# Tuning an antibody Fv against an ASCH domain protein

The target is an ASCH domain-containing protein from the TACK group of archaea: MPTFLAKKEVFIWLMQGKKTIDVRKGNPQRGGTIQFICGPHRLLLRVVETQSGRLSDVIRPDNFRQVIPSATSVDDAVAYLRRIYGVYDGVFTAYTVAP

The starting antibody Fv is: VH: EVQLLESGGGLVQPGGSLRLTCATSGFTISQYSMSWVRQAPGKGLEWVSSYSGDGGETYYADSVKGRFTISRDNSKSTLSLHMNSLRAEDSALYFCAKSPFIYGRLSKDYSWGQGTLVTVSS VL: DIQMTQSPSTLSASVGDRVTITCRASQSDIYIYAWYQQKPGKAPKLLIYTTDTLQSGVPSRFSGSGSGTEFTLTISSLQPDDFATYYCQHDDFGPWTFGQGTKVEIK

The two are predicted to dock like this:
Amino acid sequence: MPTFLAKKEVFIWLMQGKKTIDVRKGNPQRGGTIQFICGPHRLLLRVVETQSGRLSDVIRPDNFRQVIPSATSVDDAVAYLRRIYGVYDGVFTAYTVAP
Amino acid sequence: EVQLLESGGGLVQPGGSLRLTCATSGFTISQYSMSWVRQAPGKGLEWVSSYSGDGGETYYADSVKGRFTISRDNSKSTLSLHMNSLRAEDSALYFCAKSPFIYGRLSKDYSWGQGTLVTVSS
Amino acid sequence: DIQMTQSPSTLSASVGDRVTITCRASQSDIYIYAWYQQKPGKAPKLLIYTTDTLQSGVPSRFSGSGSGTEFTLTISSLQPDDFATYYCQHDDFGPWTFGQGTKVEIK
Repeated sequence: MPTFLAKKEVFIWLMQGKKTIDVRKGNPQRGGTIQFICGPHRLLLRVVETQSGRLSDVIRPDNFRQVIPSATSVDDAVAYLRRIYGVYDGVFTAYTVAP
Repeated sequence: EVQLLESGGGLVQPGGSLRLTCATSGFTISQYSMSWVRQAPGKGLEWVSSYSGDGGETYYADSVKGRFTISRDNSKSTLSLHMNSLRAEDSALYFCAKSPFIYGRLSKDYSWGQGTLVTVSS
Repeated sequence: DIQMTQSPSTLSASVGDRVTITCRASQSDIYIYAWYQQKPGKAPKLLIYTTDTLQSGVPSRFSGSGSGTEFTLTISSLQPDDFATYYCQHDDFGPWTFGQGTKVEIK
């Protein structure tokens, strides 16, 4: 079971069900469930599917709000993730998650 | 069904000690953050302490730091609050609470116990 | 550090009234905000969590909203079962803070 740290804002979006796609550096980690952690709080979500590629491949016009609910465009969502991941230009994996 | 039952309250002199226990059932205690919240007679709610679900972190209100210790026994499904150097202002009904935010199941089972009364009086 | 100022302290209302309770945080930061209902001699009951998400089993006349430092609990049409004390609460991902409470009384 992969364990992912989440920023406070991201963790709240996951709790609310507004964020259903979580994007991480690297190839898909194996497991049907992800544990998200923020402070004392834990949230387990099922992995529905995964998609890997460059950041521009995994964030699209049809999914950017499920990745970053506050975003108003693909560019806005990408910028949000760049503040977290910096200039890393390798593989990203999008995990679609559900309760 | 989720149940929480507090015990160990009573009358104690200032400077004394008490151990509160919260017996839990209907869930795996180690999967949830657990908390103590108190309410003095006729007053509002005051958070006291929390124990993280992974067991790695404990949190205390400034008013109780150094005097109170929260602990958890996973095998007995109990949460404890060891209270030392008790003061009159610690007099309250003490509730045990389970966090609803683990495993994405936030539907109906956010639970508090009914409380155990602590009275600190000379 | 964080203070929660809840208003009003006491509210008199009639069945059917729209009731609004406000909670103001001393800082604009990211917290988990919740609302609780408490009746005398009973443990608090969670109504709203994460600002605006209704807890299961809570009637739809309850709603939450807010952003920044100001958060509200609204009861769209007050019912007899709703006369109680209400608390806002924030979770700073570990430490909790409660508002002072709002007692909703029958007019």

The target's site combines helical residues (Lys8, Glu9, Phe11, Ile12, Met15, Gln16), strand residues (Gln35, Cys38, His41, Arg42, Leu43, Leu44) and loop residues (Lys18, Pro40). Antibody residues are marked HC or LC for heavy or light chain, and unmarked residues are the target's. Numbering is sequential along each chain, not by an antibody scheme.

All structures and binding changes here are computed, not measured. Each trial modifies the reference, the best design so far.

## Trial 1

LC Phe93, in CDR-L3, nestles against Lys8, Phe11, Ile12, Cys38 and His41. What does LC Phe93 to Tyr do?

Prediction: The modelled interaction gets weaker, with no reliable pose. The added hydroxyl may be poorly accommodated in this largely nonpolar pocket.

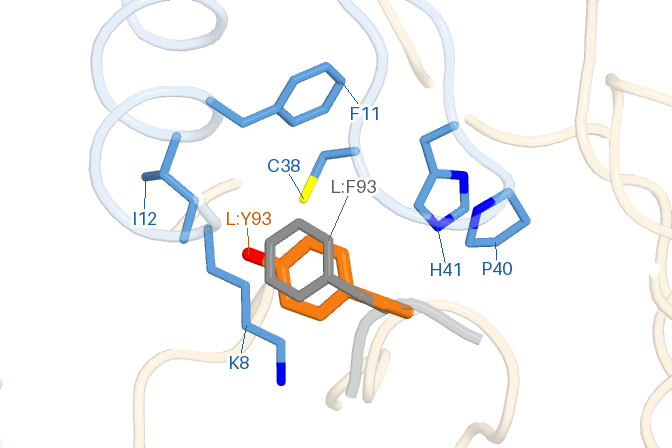
LC Phe93 to Tyr near Phe11, Ile12 and His41, with the old side chain gray, the new orange and target residues blue. Dashes in these pictures mark polar contacts in a single prediction; some don't hold up in repeat predictions, and the text doesn't count them.

## Trial 2

LC Thr53, in CDR-L2, grazes Gln16, while LC Asp91, in CDR-L3, hydrogen-bonds to His41. What follows from LC Thr53 to Ile with LC Asp91 to Gln?

Prediction: A much weaker modelled interaction results, and the placement is uncertain. Longer, uncharged glutamine may miss the histidine, though either substitution could be responsible.

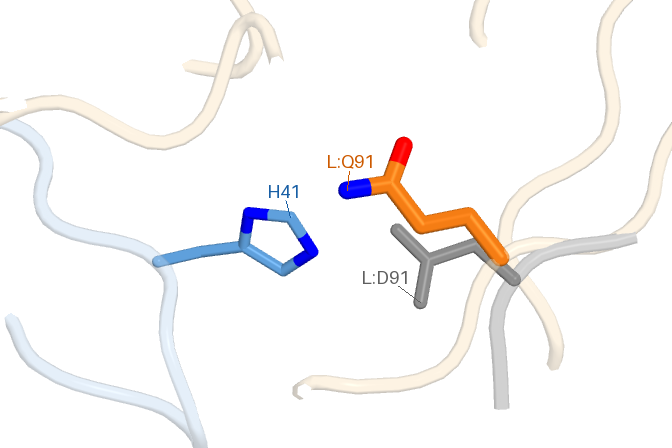
LC Asp91 to Gln beside His41, overlaid on the reference pose.

## Trial 3

HC Tyr103, in CDR-H3, rests on Leu44, and LC Asp91 bonds to His41. How does HC Tyr103 to Asn fare with LC Asp91 to Tyr?

Prediction: The modelled interaction weakens sharply, leaving no dependable pose. Plausibly, asparagine offers leucine too little nonpolar surface, or tyrosine crowds the histidine.

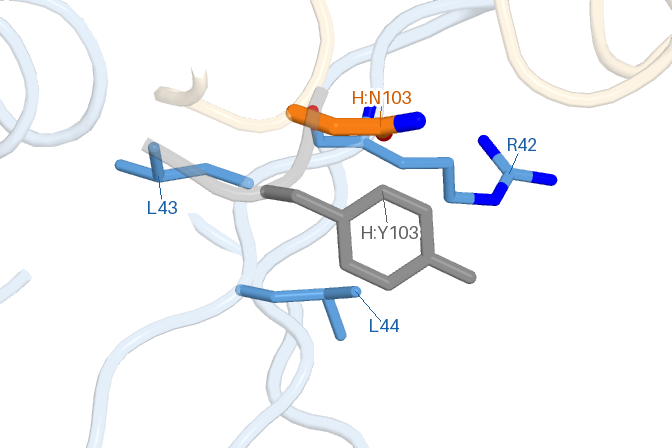
HC Tyr103 to Asn beside Arg42, Leu43 and Leu44.

## Trial 4

HC Ile102, in CDR-H3, lies against Arg42 and shares a backbone hydrogen bond with it. LC Ile32, in CDR-L1, covers Ile12 and Met15. What about HC Ile102 to Leu with LC Ile32 to Lys?

Prediction: The modelled interaction is far weaker and its geometry unclear. Burying a charge against hydrophobic helix residues is probably costly, but the leucine may contribute too.

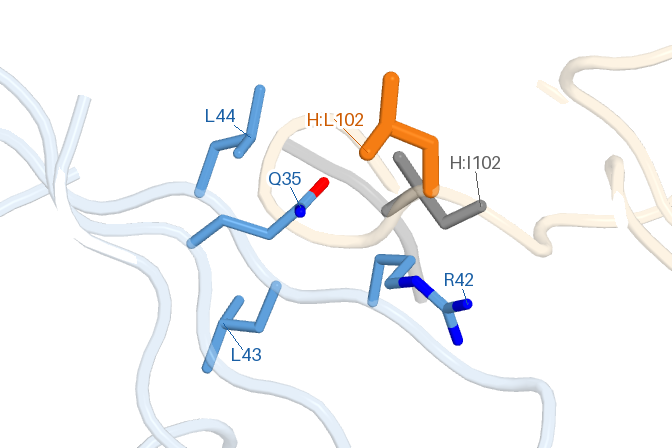
HC Ile102 to Leu near Gln35, Arg42 and Leu44.

## Trial 5

HC Ser52, in CDR-H2, contacts Pro40, and HC Tyr103 contacts Leu44. What comes of HC Ser52 to Ile with HC Tyr103 to Phe?

Prediction: The modelled interaction gets stronger, and this design becomes the reference. HC Ile52 keeps the Pro40 contact, joined by HC Glu57, while LC Thr50 stops packing against Gln16. HC Phe103 now touches Met15, His41 and Leu43 and makes backbone hydrogen bonds with Arg42 and Leu44. HC Phe101 also pairs with Arg42's backbone.

Losing the hydroxyl may let the ring settle between helix and strand, aligning CDR-H3 along the strand. Neither substitution is tested alone, however.

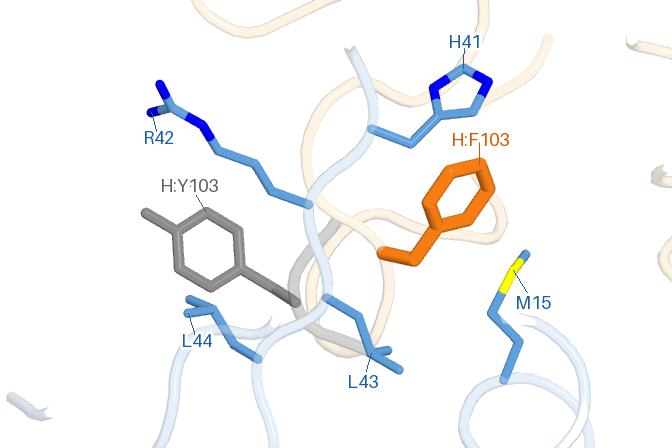
HC Tyr103 to Phe among Met15, His41, Arg42, Leu43 and Leu44.

## Trial 6

HC Ile102 now leans on Leu44. What does HC Ile102 to Leu do alone?

Prediction: It makes the modelled interaction much weaker, with no trustworthy pose. The contacts do not explain why so conservative a change matters in this background.

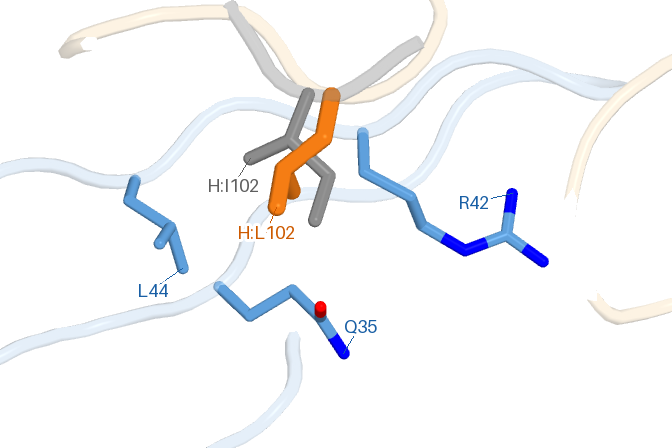
HC Ile102 to Leu beside Gln35, Arg42 and Leu44.

## Trial 7

HC Tyr59, in CDR-H2, packs against Pro40, while HC Gly104, in CDR-H3, brushes Leu43 and Leu44. What happens with HC Tyr59 to Arg and HC Gly104 to Pro?

Prediction: The modelled interaction becomes far weaker. HC Pro104 reaches Leu43, Leu45 and Pro99, and HC Phe101 gains Pro40, but HC Arg59 only skims Pro40. Contacts from LC Ile30 to Lys8 and LC Thr50 to Met15 vanish, as does LC Asp91's hydrogen bond. The pair seems to shift the antibody at the light chain's expense.

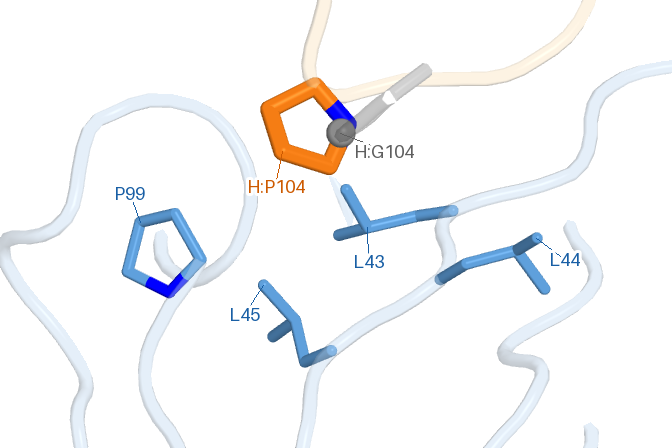
HC Gly104 to Pro near Leu43, Leu45 and Pro99.

## Trial 8

HC Arg105, in CDR-H3, just reaches Leu44, and LC Asp91 both touches and hydrogen-bonds to His41. How do HC Arg105 to Tyr and LC Asp91 to Tyr fare together?

Prediction: The modelled interaction weakens greatly, and no clear pose emerges. Replacing LC Asp91 again accompanies a large loss, suggesting that His41 prefers a short acidic partner.

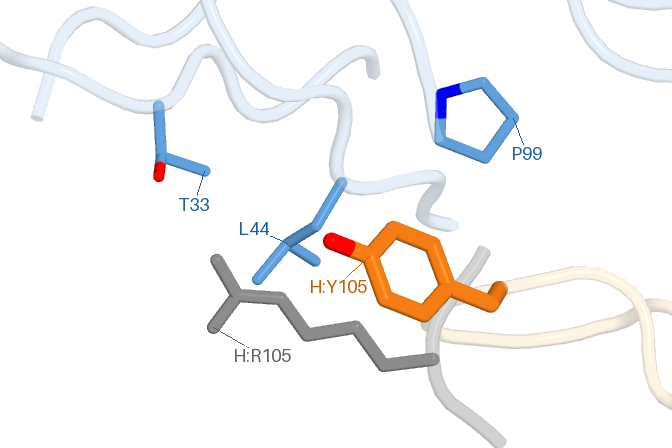
HC Arg105 to Tyr near Thr33, Leu44 and Pro99.

## Trial 9

HC Phe103 contacts Met15, His41 and Leu43 and pairs with the strand's backbone. LC Tyr31, in CDR-L1, grazes Ile12. What results from HC Phe103 to Gly with LC Tyr31 to Phe?

Prediction: The modelled interaction is much weaker, with an unresolved pose. Glycine is the likelier cause, since it removes a well-packed ring and loosens the backbone.

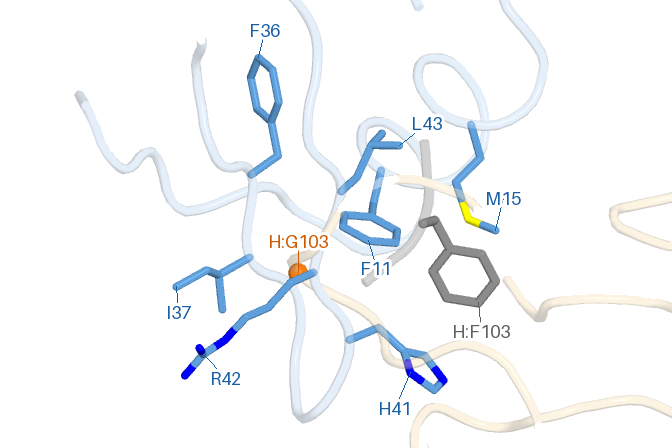
HC Phe103 to Gly near Met15, His41 and Leu43, overlaid on the reference pose.

## Trial 10

LC Ile32 covers Ile12 and Met15, and LC Phe93 occupies the pocket by Phe11. What about LC Ile32 to Val with LC Phe93 to Pro?

Prediction: A far weaker modelled interaction follows, without a credible placement. Both substitutions shrink hydrophobic side chains, and proline may also distort CDR-L3.

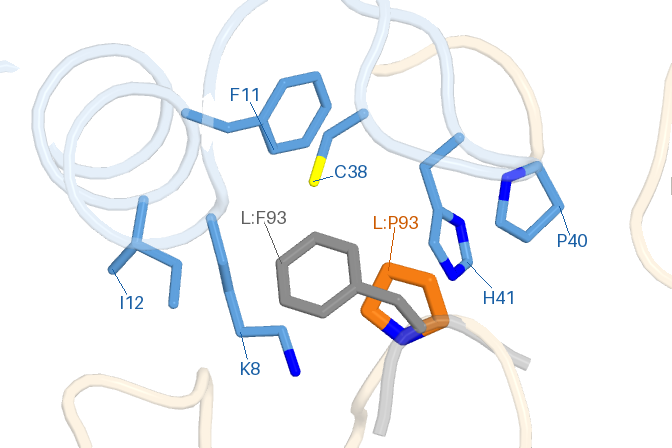
LC Phe93 to Pro near Phe11, Ile12, Cys38 and His41.

## Trial 11

LC Gly94, in CDR-L3, lightly touches Pro40 and His41. What does LC Gly94 to His do?

Prediction: The modelled interaction weakens steeply, and the pose is doubtful. There may be no room for a ring, or the loop may need glycine's flexibility.

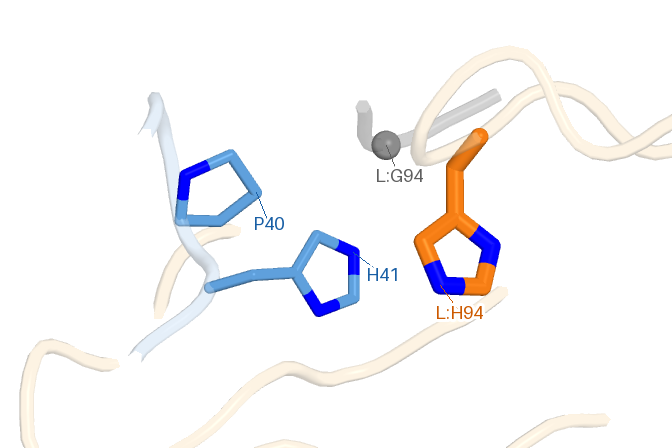
LC Gly94 to His beside Pro40 and His41.

## Trial 12

HC Phe101, in CDR-H3, packs against Arg42 and bonds to its backbone, while LC Phe93 sits in the pocket by Phe11. What follows from HC Phe101 to Trp with LC Phe93 to Leu?

Prediction: The modelled interaction gets much weaker. HC Trp101 keeps those contacts and adds a hydrogen bond to Pro40's backbone, and LC Tyr31 gains Ile12. But LC Leu93 retains only Lys8 and Cys38, and LC Ile30 loses Lys8. An underfilled pocket probably outweighs the gains.

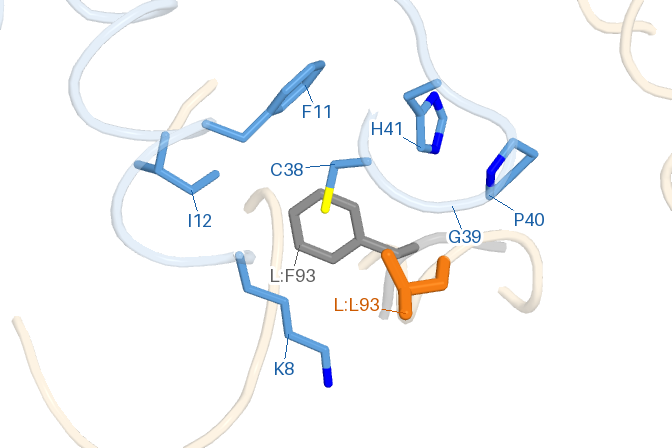
LC Phe93 to Leu among Lys8, Phe11, Ile12, Cys38 and His41.

## Trial 13

HC Tyr59 rests on Pro40. LC Thr50, in CDR-L2, touches Met15 and has a backbone hydrogen bond to Gln16. How does HC Tyr59 to Ile fare with LC Thr50 to Trp?

Prediction: The modelled interaction ends up far weaker, lacking a reliable pose. Tryptophan may crowd the helix, or Pro40 may need an aromatic partner.

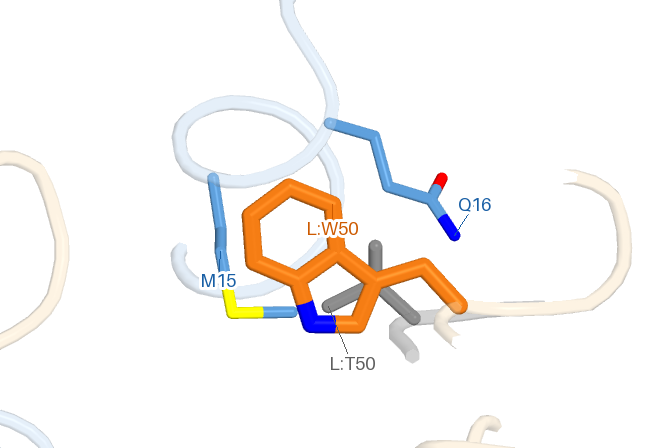
LC Thr50 to Trp beside Met15 and Gln16.

## Trial 14

HC Ile102 contacts Leu44, while the framework residue LC Tyr49 has no consistent target contact. What comes of HC Ile102 to Leu with LC Tyr49 to Leu?

Prediction: The modelled interaction strengthens, and both substitutions enter the reference. HC Leu102 spans Arg42 and Leu44, while LC Leu49 merely brushes Met15. HC Phe103 gains Phe11, and LC Thr50 packs against Ile12 and Gln16.

Only LC Leu49 separates this design from trial 6, so it makes the difference when HC Leu102 is present. The smaller side chain perhaps lets neighbouring loops settle closer.

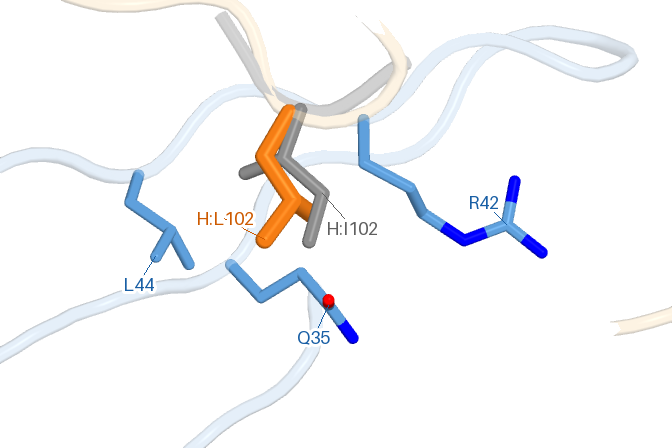
HC Ile102 to Leu beside Gln35, Arg42 and Leu44.

## Trial 15

LC Ile30, in CDR-L1, lies against Lys8 and Glu9, and LC Asp91 holds His41. What happens with LC Ile30 to Gln and LC Asp91 to Gln?

Prediction: The modelled interaction is greatly weakened, its pose uncertain. Losing the aspartate is again suspect, though so is losing isoleucine's nonpolar contact with the helix.

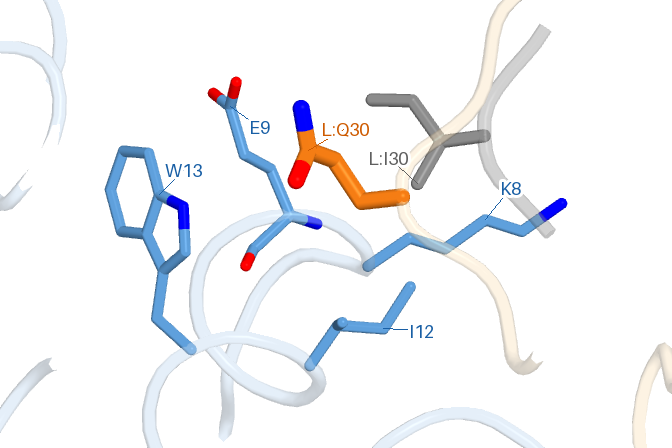
LC Ile30 to Gln near Lys8 and Glu9, overlaid on the reference pose.

## Trial 16

LC Phe93 still contacts Lys8, Phe11, Ile12, Cys38 and His41. What does LC Phe93 to Trp do?

Prediction: It yields a stronger modelled interaction and a new reference. LC Trp93 touches the same residues, although LC Asp92 loses its salt bridge with Lys8. The broader ring probably fills the pocket better, suggesting that tyrosine's difficulty was its hydroxyl rather than added size.

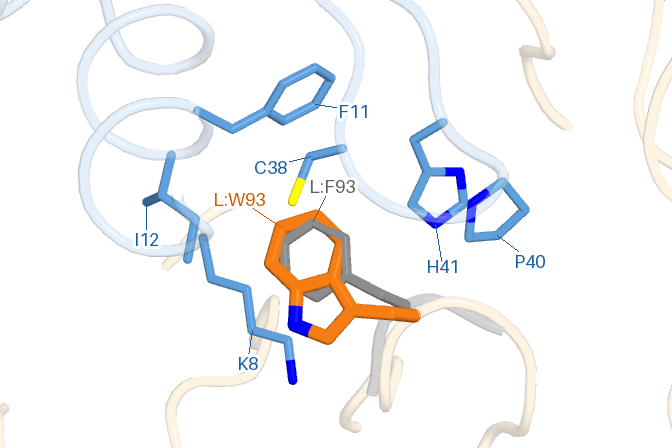
LC Phe93 to Trp among Lys8, Phe11, Ile12, Cys38 and His41.

## Trial 17

HC Phe103 contacts Phe11, Met15, His41 and Leu43 and pairs with the strand, while LC Trp93 occupies the neighbouring pocket. What about HC Phe103 to Asn with LC Trp93 to Phe?

Prediction: The modelled interaction becomes much weaker. HC Asn103 only grazes Arg42, without the backbone bonds, and LC Phe93 misses Phe11. LC Asp92 regains its salt bridge, but LC Asp91 loses its hydrogen bond. Since the previous reference carries LC Phe93, asparagine probably causes most of the loss.

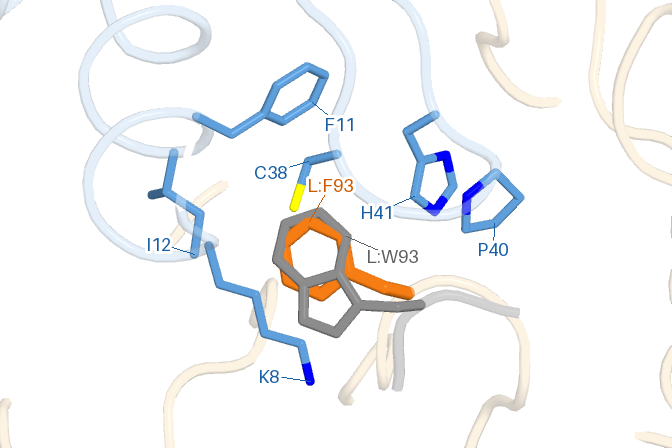
LC Trp93 to Phe among Lys8, Phe11, Ile12, Cys38 and His41.

## Trial 18

LC Ile32 sits on Ile12 and Met15. What results from LC Ile32 to Leu?

Prediction: The modelled interaction turns far weaker, with no dependable pose. Leucine matches isoleucine in size and nonpolar character, so shape probably matters here.

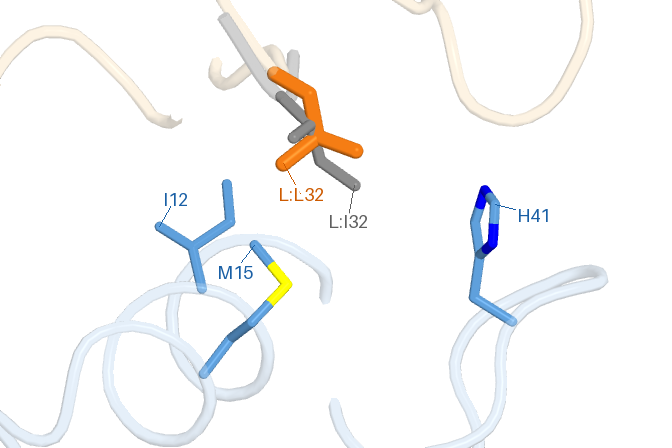
LC Ile32 to Leu near Ile12, Met15 and His41.

## What the target wants

The best design, from trial 16, carries HC Ile52, HC Leu102, HC Phe103, LC Leu49 and LC Trp93. Its modelled interaction is far stronger than the start's, and its interface is confidently predicted.

Its sequence is: VH: EVQLLESGGGLVQPGGSLRLTCATSGFTISQYSMSWVRQAPGKGLEWVSSYIGDGGETYYADSVKGRFTISRDNSKSTLSLHMNSLRAEDSALYFCAKSPFLFGRLSKDYSWGQGTLVTVSS VL: DIQMTQSPSTLSASVGDRVTITCRASQSDIYIYAWYQQKPGKAPKLLILTTDTLQSGVPSRFSGSGSGTEFTLTISSLQPDDFATYYCQHDDWGPWTFGQGTKVEIK

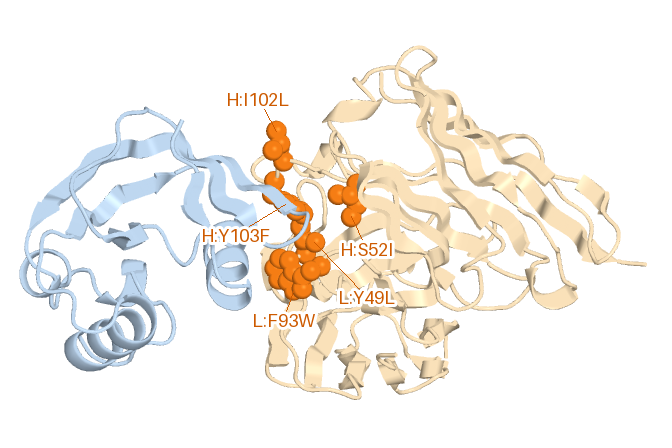
The final complex, with the target pale blue, the binder pale orange and side chains that differ from the start as orange spheres.

The predictions favor two aromatic anchors: LC Trp93 in the pocket lined by Phe11, Ile12 and Cys38, and HC Phe103 between helix and strand. HC Phe101 and HC Phe103 pair with the strand's backbone, HC Leu102 covers Arg42 and Leu44, and HC Ile52 meets Pro40. Along the helix, they favor isoleucine at LC 32, with nonpolar LC Ile30 and small LC Thr50 alongside. Polar contacts come from LC Asp91 to His41 and from LC Asp52 to Gln16 and Lys18.

They disfavor hydroxyl-bearing rings or smaller side chains at the anchors, leucine at LC 32, histidine at LC 94, and HC Leu102 without LC Leu49. Replacing LC Asp91 or HC Tyr59 also looks unfavorable, though those changes are seen only in pairs.